The target was a type II toxin-antitoxin system HicB family antitoxin from Pseudomonadota.

Target sequence: MDILKYKDYEGTAEIDMKRAICRGKILFINDLVTYEAQTPAELQAAFNAAVDDYLQTCKSLGRQPQKSLKGQFNVRMPPALHKAAAVRAAEENASLNDVVVRAVDAFLSVPAPQKSRQRAA

Starting nanobody sequence: QVQLQESGGGLVQPGGSLRLSCAASGRTSSTSGLSWFRQAPGKEREFVAVAKWSSGSFFYADSVQGRFTVSRDDAKNTVYLQMNSLKPEDTAVYYCAIDRDTDEDDDEWYWGQGTQVTVSA

All structures and binding outcomes described here were computational predictions, and none was measured experimentally.

The first variant swapped binder Ser55 to Asp and Asp103 to Gly. In simulations of the complex, it bound less favorably than the starting design, which remained the template. Ser55, in CDR2, had rested against target Ala49 and hydrogen-bonded to target Asp53, whereas Asp103, in CDR3, had no stable contact. The variant could not be placed reliably on the target. Repulsion between the new carboxylate and target Asp53 was a plausible cause, although the swaps were not tested separately.

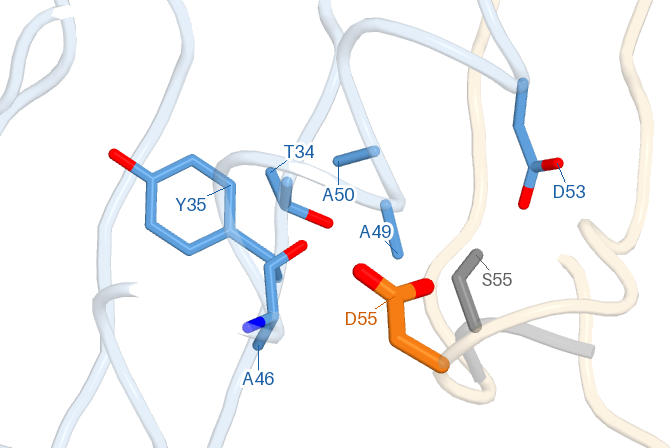
Ser55 to Asp overlaid on the template's pose, with the old side chain in gray, the new one in orange and target residues, including Ala49 and Asp53, in blue. Only one of the repeated predictions is pictured each time, with dashes for its possible hydrogen bonds; only those that persist from model to model count as bonds in the text.

The sequence containing Lys52 to Trp, in CDR2, was predicted to bind more tightly and became the template. The lysine had lain against target Asp53 and hydrogen-bonded to target Thr57. Tryptophan kept both interactions and added packing against target Val33, Ala50, Tyr54 and Thr57, while binder Ser57 gained a hydrogen bond to the backbone of target Thr34. The indole probably suited this partly nonpolar surface because it offered a broad ring while still supplying a hydrogen-bond donor.

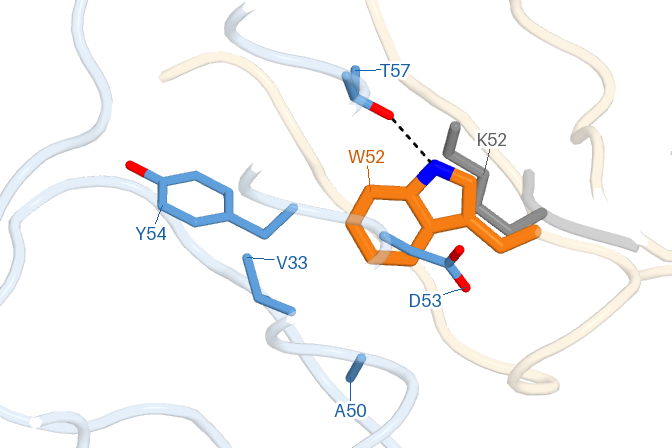
Lys52 to Trp, with target Val33, Ala50, Asp53, Tyr54 and Thr57.

For the variant combining Phe59 to Lys with Asp101 to Ser, the predicted strength of binding fell sharply, and the template was kept. Phe59, in CDR2, had nestled among target Asp31, Val33, Tyr54 and Thr57, while Asp101, in CDR3, had only grazed target Gln56. No dependable binding geometry emerged for the variant. Putting a flexible, charged chain in place of a well-packed ring seemed the likelier source of harm, though the serine could also have contributed.

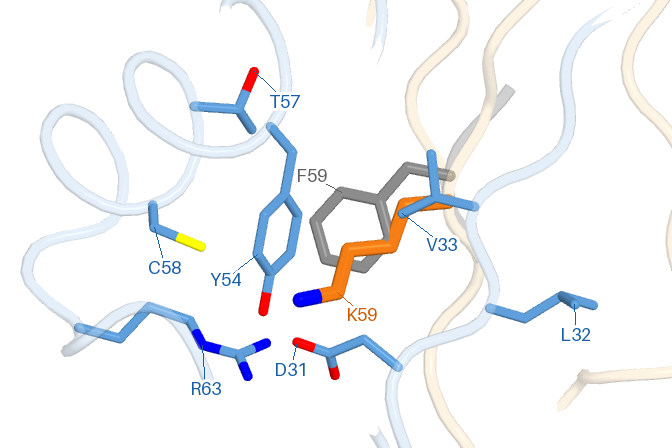
Phe59 to Lys overlaid on the template's pose, near target Asp31, Val33, Tyr54 and Thr57.

In simulations, the CDR3 variant carrying Asp105 to Gly and Asp107 to Pro bound about as favorably as the template and was not adopted. Binder position 105 made no lasting contact with either side chain. Asp107 had brushed target Lys59 and Ser60, and the proline settled against Ser60. The result suggested that this stretch of the loop tolerated both lost negative charge and altered backbone flexibility.

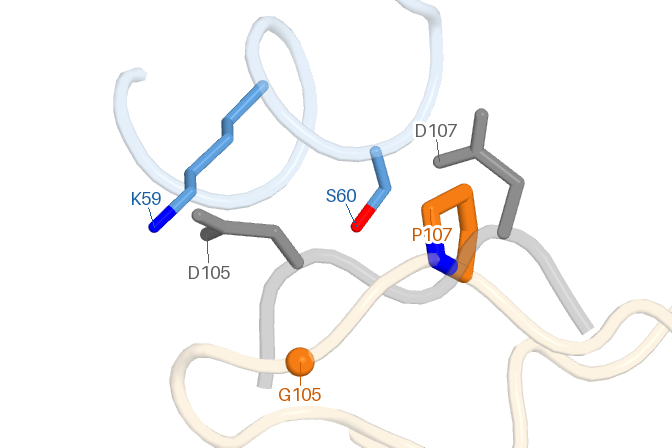
Asp107 to Pro and Asp105 to Gly, with target Lys59 and Ser60.

The sequence containing Ser57 to Thr and Phe58 to Leu, both in CDR2, was predicted to bind more tightly, and both swaps were carried forward. Ser57 had touched target Tyr35 and hydrogen-bonded to the backbone of target Thr34. The threonine instead lay against target Ala50 and Asp53 and hydrogen-bonded to the latter. Leu58 preserved the backbone-to-backbone bond that Phe58 had made with target Thr34.

Other contacts shifted as well. Binder Phe47 reached target Thr57, binder Asp62 met target Asn30, and binder Trp52 exchanged its packing against target Val33, Tyr54 and Thr57 for contact with Gln56. Threonine's methyl and hydroxyl groups may have matched the neighboring alanine and aspartate on the target helix, but the gain could not be assigned to either swap alone.

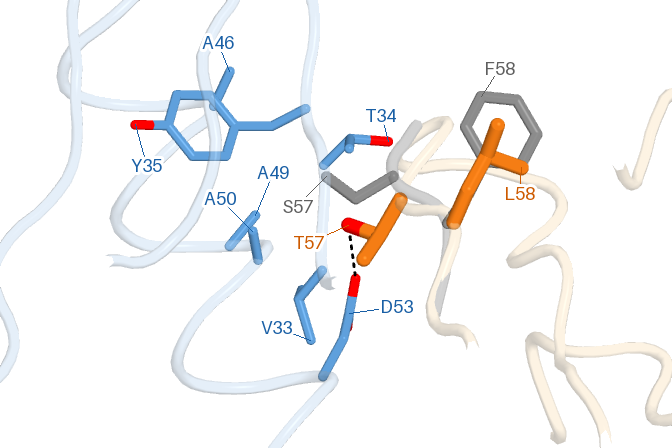
Ser57 to Thr and Phe58 to Leu, near target Thr34, Tyr35, Ala50 and Asp53.

For the variant with binder Trp52 to Tyr and Thr57 to Tyr, computed binding weakened greatly, so the template stood. Trp52 had leaned on target Asp53 and Gln56 and hydrogen-bonded to target Thr57, while binder Thr57 had engaged target Ala50 and Asp53. The variant's placement was too uncertain to define new contacts. A bulky ring at binder position 57 may have crowded the helix, and loss of the indole may have added to the cost.

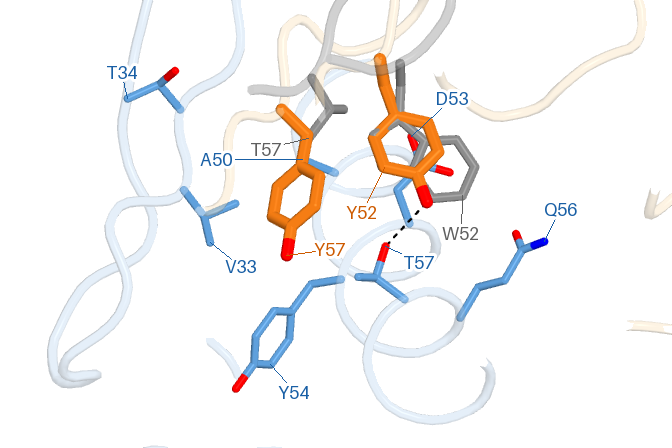
Binder Thr57 to Tyr and Trp52 to Tyr, near target Ala50, Asp53, Gln56 and Thr57.

In simulations, the variant pairing Trp52 to Lys with Trp109 to Ile bound far less favorably than the template and was set aside. The restored lysine still touched target Asp53 but lacked the contact with target Gln56 and the hydrogen bond to target Thr57. In CDR3, isoleucine did not maintain the packing of Trp109 against target Ser60, and binder Asp99 lost its hydrogen bond to that serine. Loosening both loops at once could have explained the size of the drop.

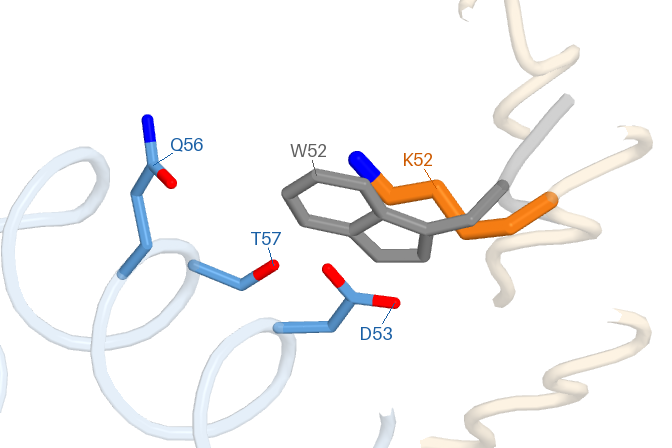
Trp52 to Lys, with target Asp53, Gln56 and Thr57.

The sequence containing Asp101 to Ile and Asp105 to Gly, both in CDR3, bound more tightly in the predictions and became the template. Asp101 had no persistent contact in the preceding template, whereas isoleucine rested against target Gln56. Binder position 105 again stayed out of steady contact. A branched hydrocarbon could have covered the glutamine's methylene groups, and removing negative charge might have eased the approach to a helix bearing Asp53. Neither swap was tested alone.

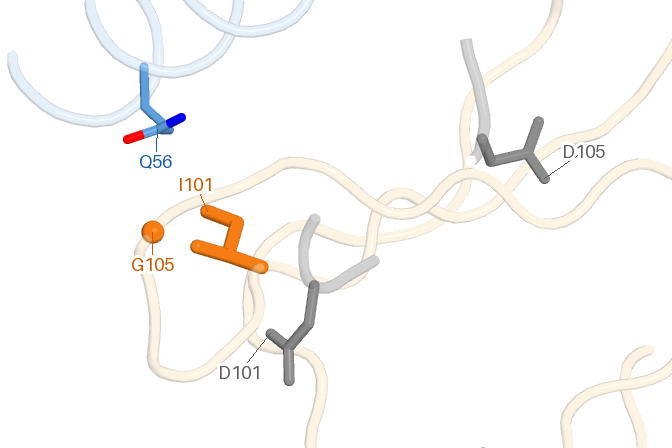
Asp101 to Ile and Asp105 to Gly, with target Gln56.

For the Asp99 to Ser variant, the predicted strength of binding shrank, and the aspartate was retained. This CDR3 residue had hydrogen-bonded to target Ser60, but its replacement made no stable contact. Although serine can also form hydrogen bonds, it was probably too short, or too weak an acceptor, to stand in for the carboxylate.

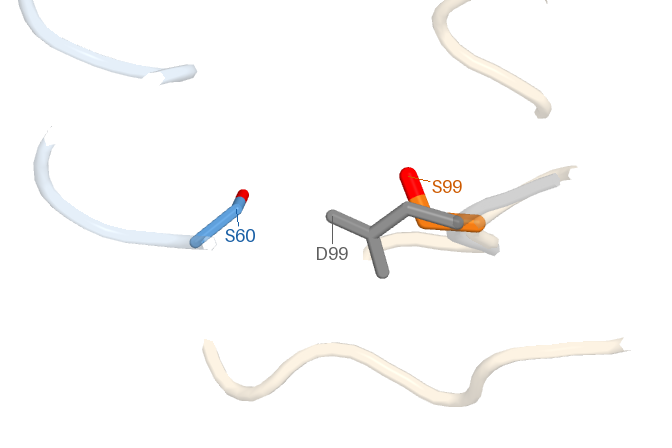
Asp99 to Ser, with target Ser60.

In simulations, the CDR2 variant with Ser55 to Tyr and Leu58 to Asn bound much less favorably than the template, and neither swap was kept. Ser55 had hydrogen-bonded to target Asp53, and the backbone of Leu58 had paired with that of target Thr34. No trustworthy arrangement of the new complex was obtained. Tyrosine may have been too large for the serine's site, and asparagine, which favors strands less than leucine does, may have unsettled the backbone pairing.

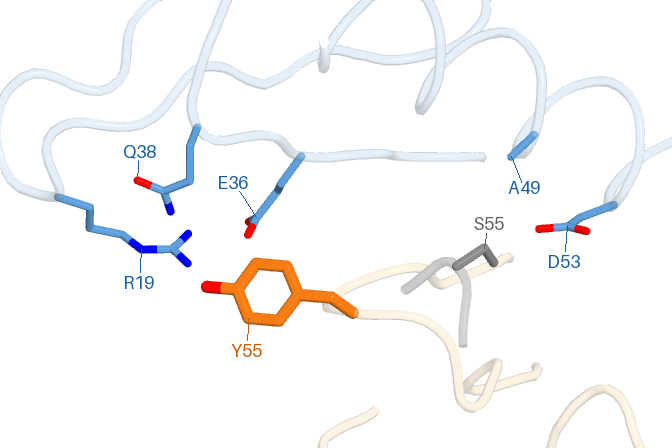
Ser55 to Tyr overlaid on the template's pose, with target Arg19, Glu36, Gln38, Ala49 and Asp53.

The sequence containing Trp52 to Tyr and Trp109 to Leu was predicted to bind more loosely, leaving the template unchanged. Tyr52 kept the contact with target Asp53 and the hydrogen bond to target Thr57 but no longer reached target Gln56. Leu109 lost the packing against target Ser60, and the bond from binder Asp99 to that serine disappeared again. The penalty was milder than for the lysine and isoleucine pair, perhaps because tyrosine reproduced more of the role of Trp52. Both variants suggested that Trp109 helped hold Asp99 in position.

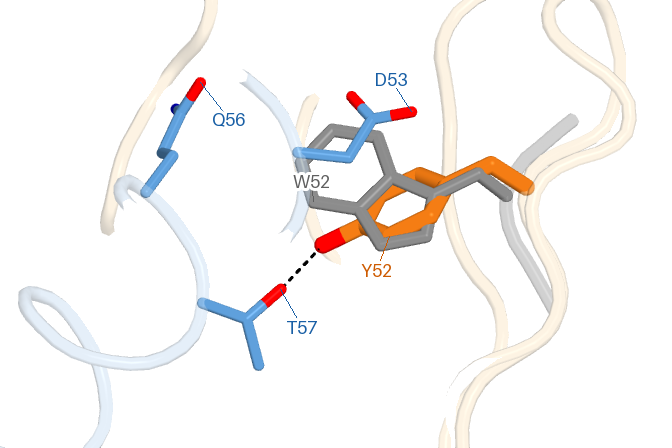
Trp52 to Tyr, with target Asp53, Gln56 and Thr57.

For the Asp107 to Lys variant, predicted binding persisted at about the same strength, and the swap was not adopted. In this template, Asp107 both touched and hydrogen-bonded to target Ser60, whereas lysine only skimmed it. Since even a charge reversal was tolerated, this bond appeared more dispensable than the one from binder Asp99 to the same serine.

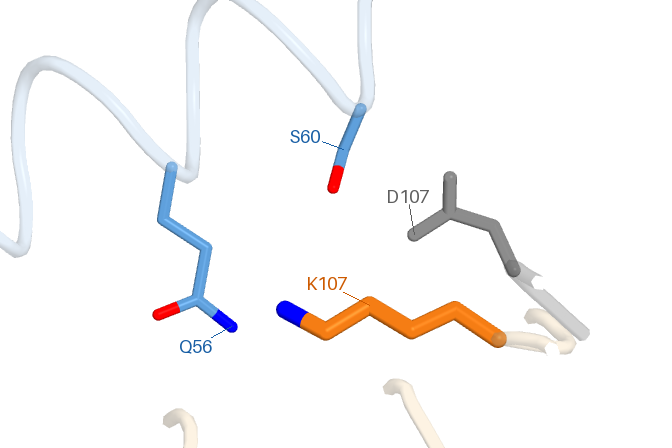
Asp107 to Lys, with target Gln56 and Ser60.

In simulations, the variant carrying binder Thr57 to His and Asp107 to His bound far less favorably than the template and was discarded. His57 still touched target Ala50 and hydrogen-bonded to target Asp53, and it added contacts with target Tyr35 and Ala49 and a bond to the backbone of target Ala46. However, binder Trp52 lost its contact with target Gln56 and its bond to target Thr57. His107 lay against target Ser60 without the aspartate's hydrogen bond. Given the earlier tolerance at binder position 107, the likelier explanation was that the larger residue at 57 made its new contacts at the expense of Trp52.

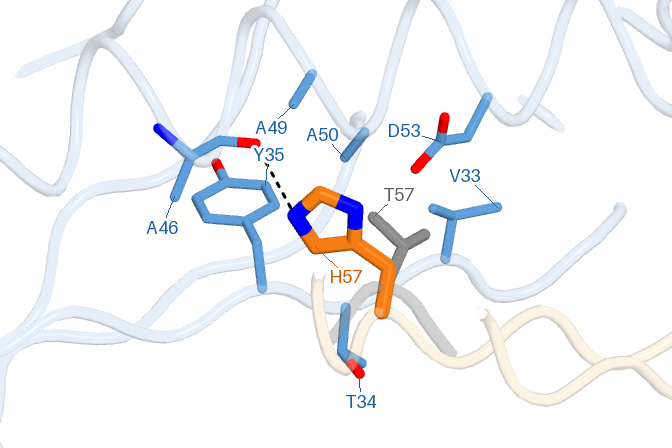
Binder Thr57 to His, near target Tyr35, Ala46, Ala49, Ala50 and Asp53.

The sequence containing Phe59 to Ala was predicted to bind much more loosely, and the phenylalanine stayed. The swap removed the ring that had fitted against target Asp31, Val33, Tyr54 and Thr57, and the variant had no well-defined position on the target. With no other swap present, the loss traced to this residue, whose ring probably anchored the binder between the target's strand and helix.

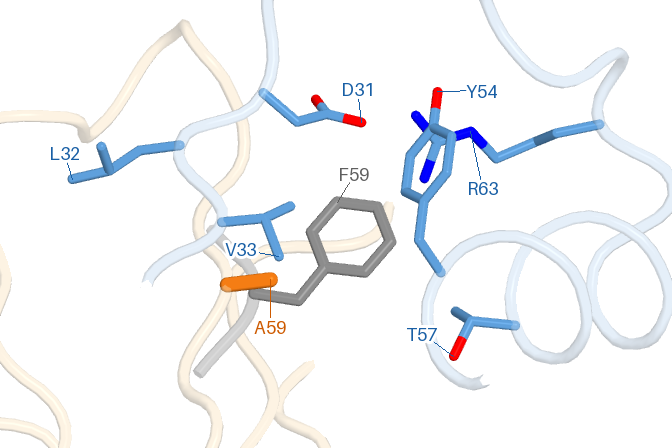
Phe59 to Ala overlaid on the template's pose, near target Asp31, Val33, Tyr54 and Thr57.

For the Asp106 to Glu variant, the predicted strength of binding grew, and the swap was kept. It lengthened a CDR3 side chain by a methylene group without changing its charge. Neither residue made a lasting contact with the target, so the contacts did not explain the gain.

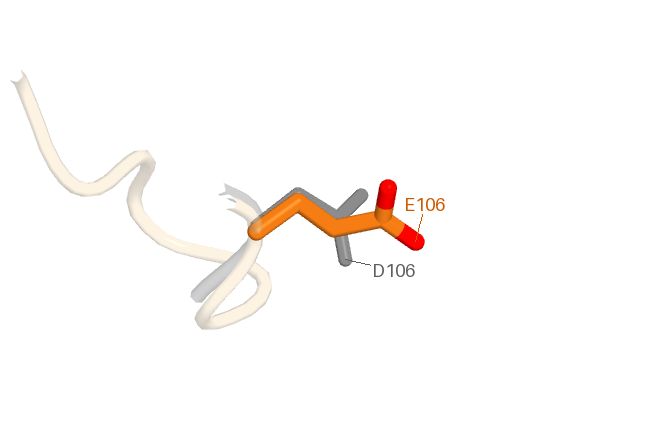
Asp106 to Glu, with no target residue near enough to be drawn.

This variant was the best design overall and was predicted to bind far more favorably than the starting nanobody, with a confidently modelled interface. It carried Lys52 to Trp, Ser57 to Thr, Phe58 to Leu, Asp101 to Ile, Asp105 to Gly and Asp106 to Glu, numbered sequentially along the chain, as throughout, rather than by an antibody scheme.

Final nanobody sequence: QVQLQESGGGLVQPGGSLRLSCAASGRTSSTSGLSWFRQAPGKEREFVAVAWWSSGTLFYADSVQGRFTVSRDDAKNTVYLQMNSLKPEDTAVYYCAIDRITDEGEDEWYWGQGTQVTVSA

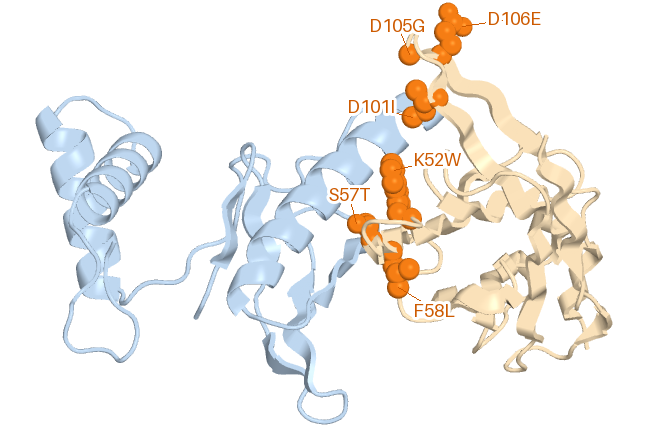
The whole final complex, with the target in pale blue, the binder in pale orange and side chains differing from the start as orange spheres.

Taken together, the predictions favored a binder whose CDR2 combined large aromatic residues with small hydroxyl-bearing ones: Phe59 between the target's strand and helix, Trp52 along target Asp53, Gln56 and Thr57, and binder Ser55 and Thr57 hydrogen-bonded to target Asp53. The backbones of binder Leu58 and Tyr60 paired with target Thr34 and Leu32, respectively. In the framework, which was never varied, Phe37 and Phe47 covered target Leu61, while Asp62 and Gln65 met the target around Asn30. In CDR3, the favored designs held target Ser60 with the carboxylate of Asp99 and the ring of Trp109 and set the nonpolar Ile101 against target Gln56, whereas position 107 was more permissive. The predictions argued most directly against removing the ring at binder position 59 or the carboxylate at 99. On the less certain evidence of paired swaps, they also disfavored an acid at 55, bulky rings at 55 or 57, and smaller replacements for the tryptophans at 52 and 109.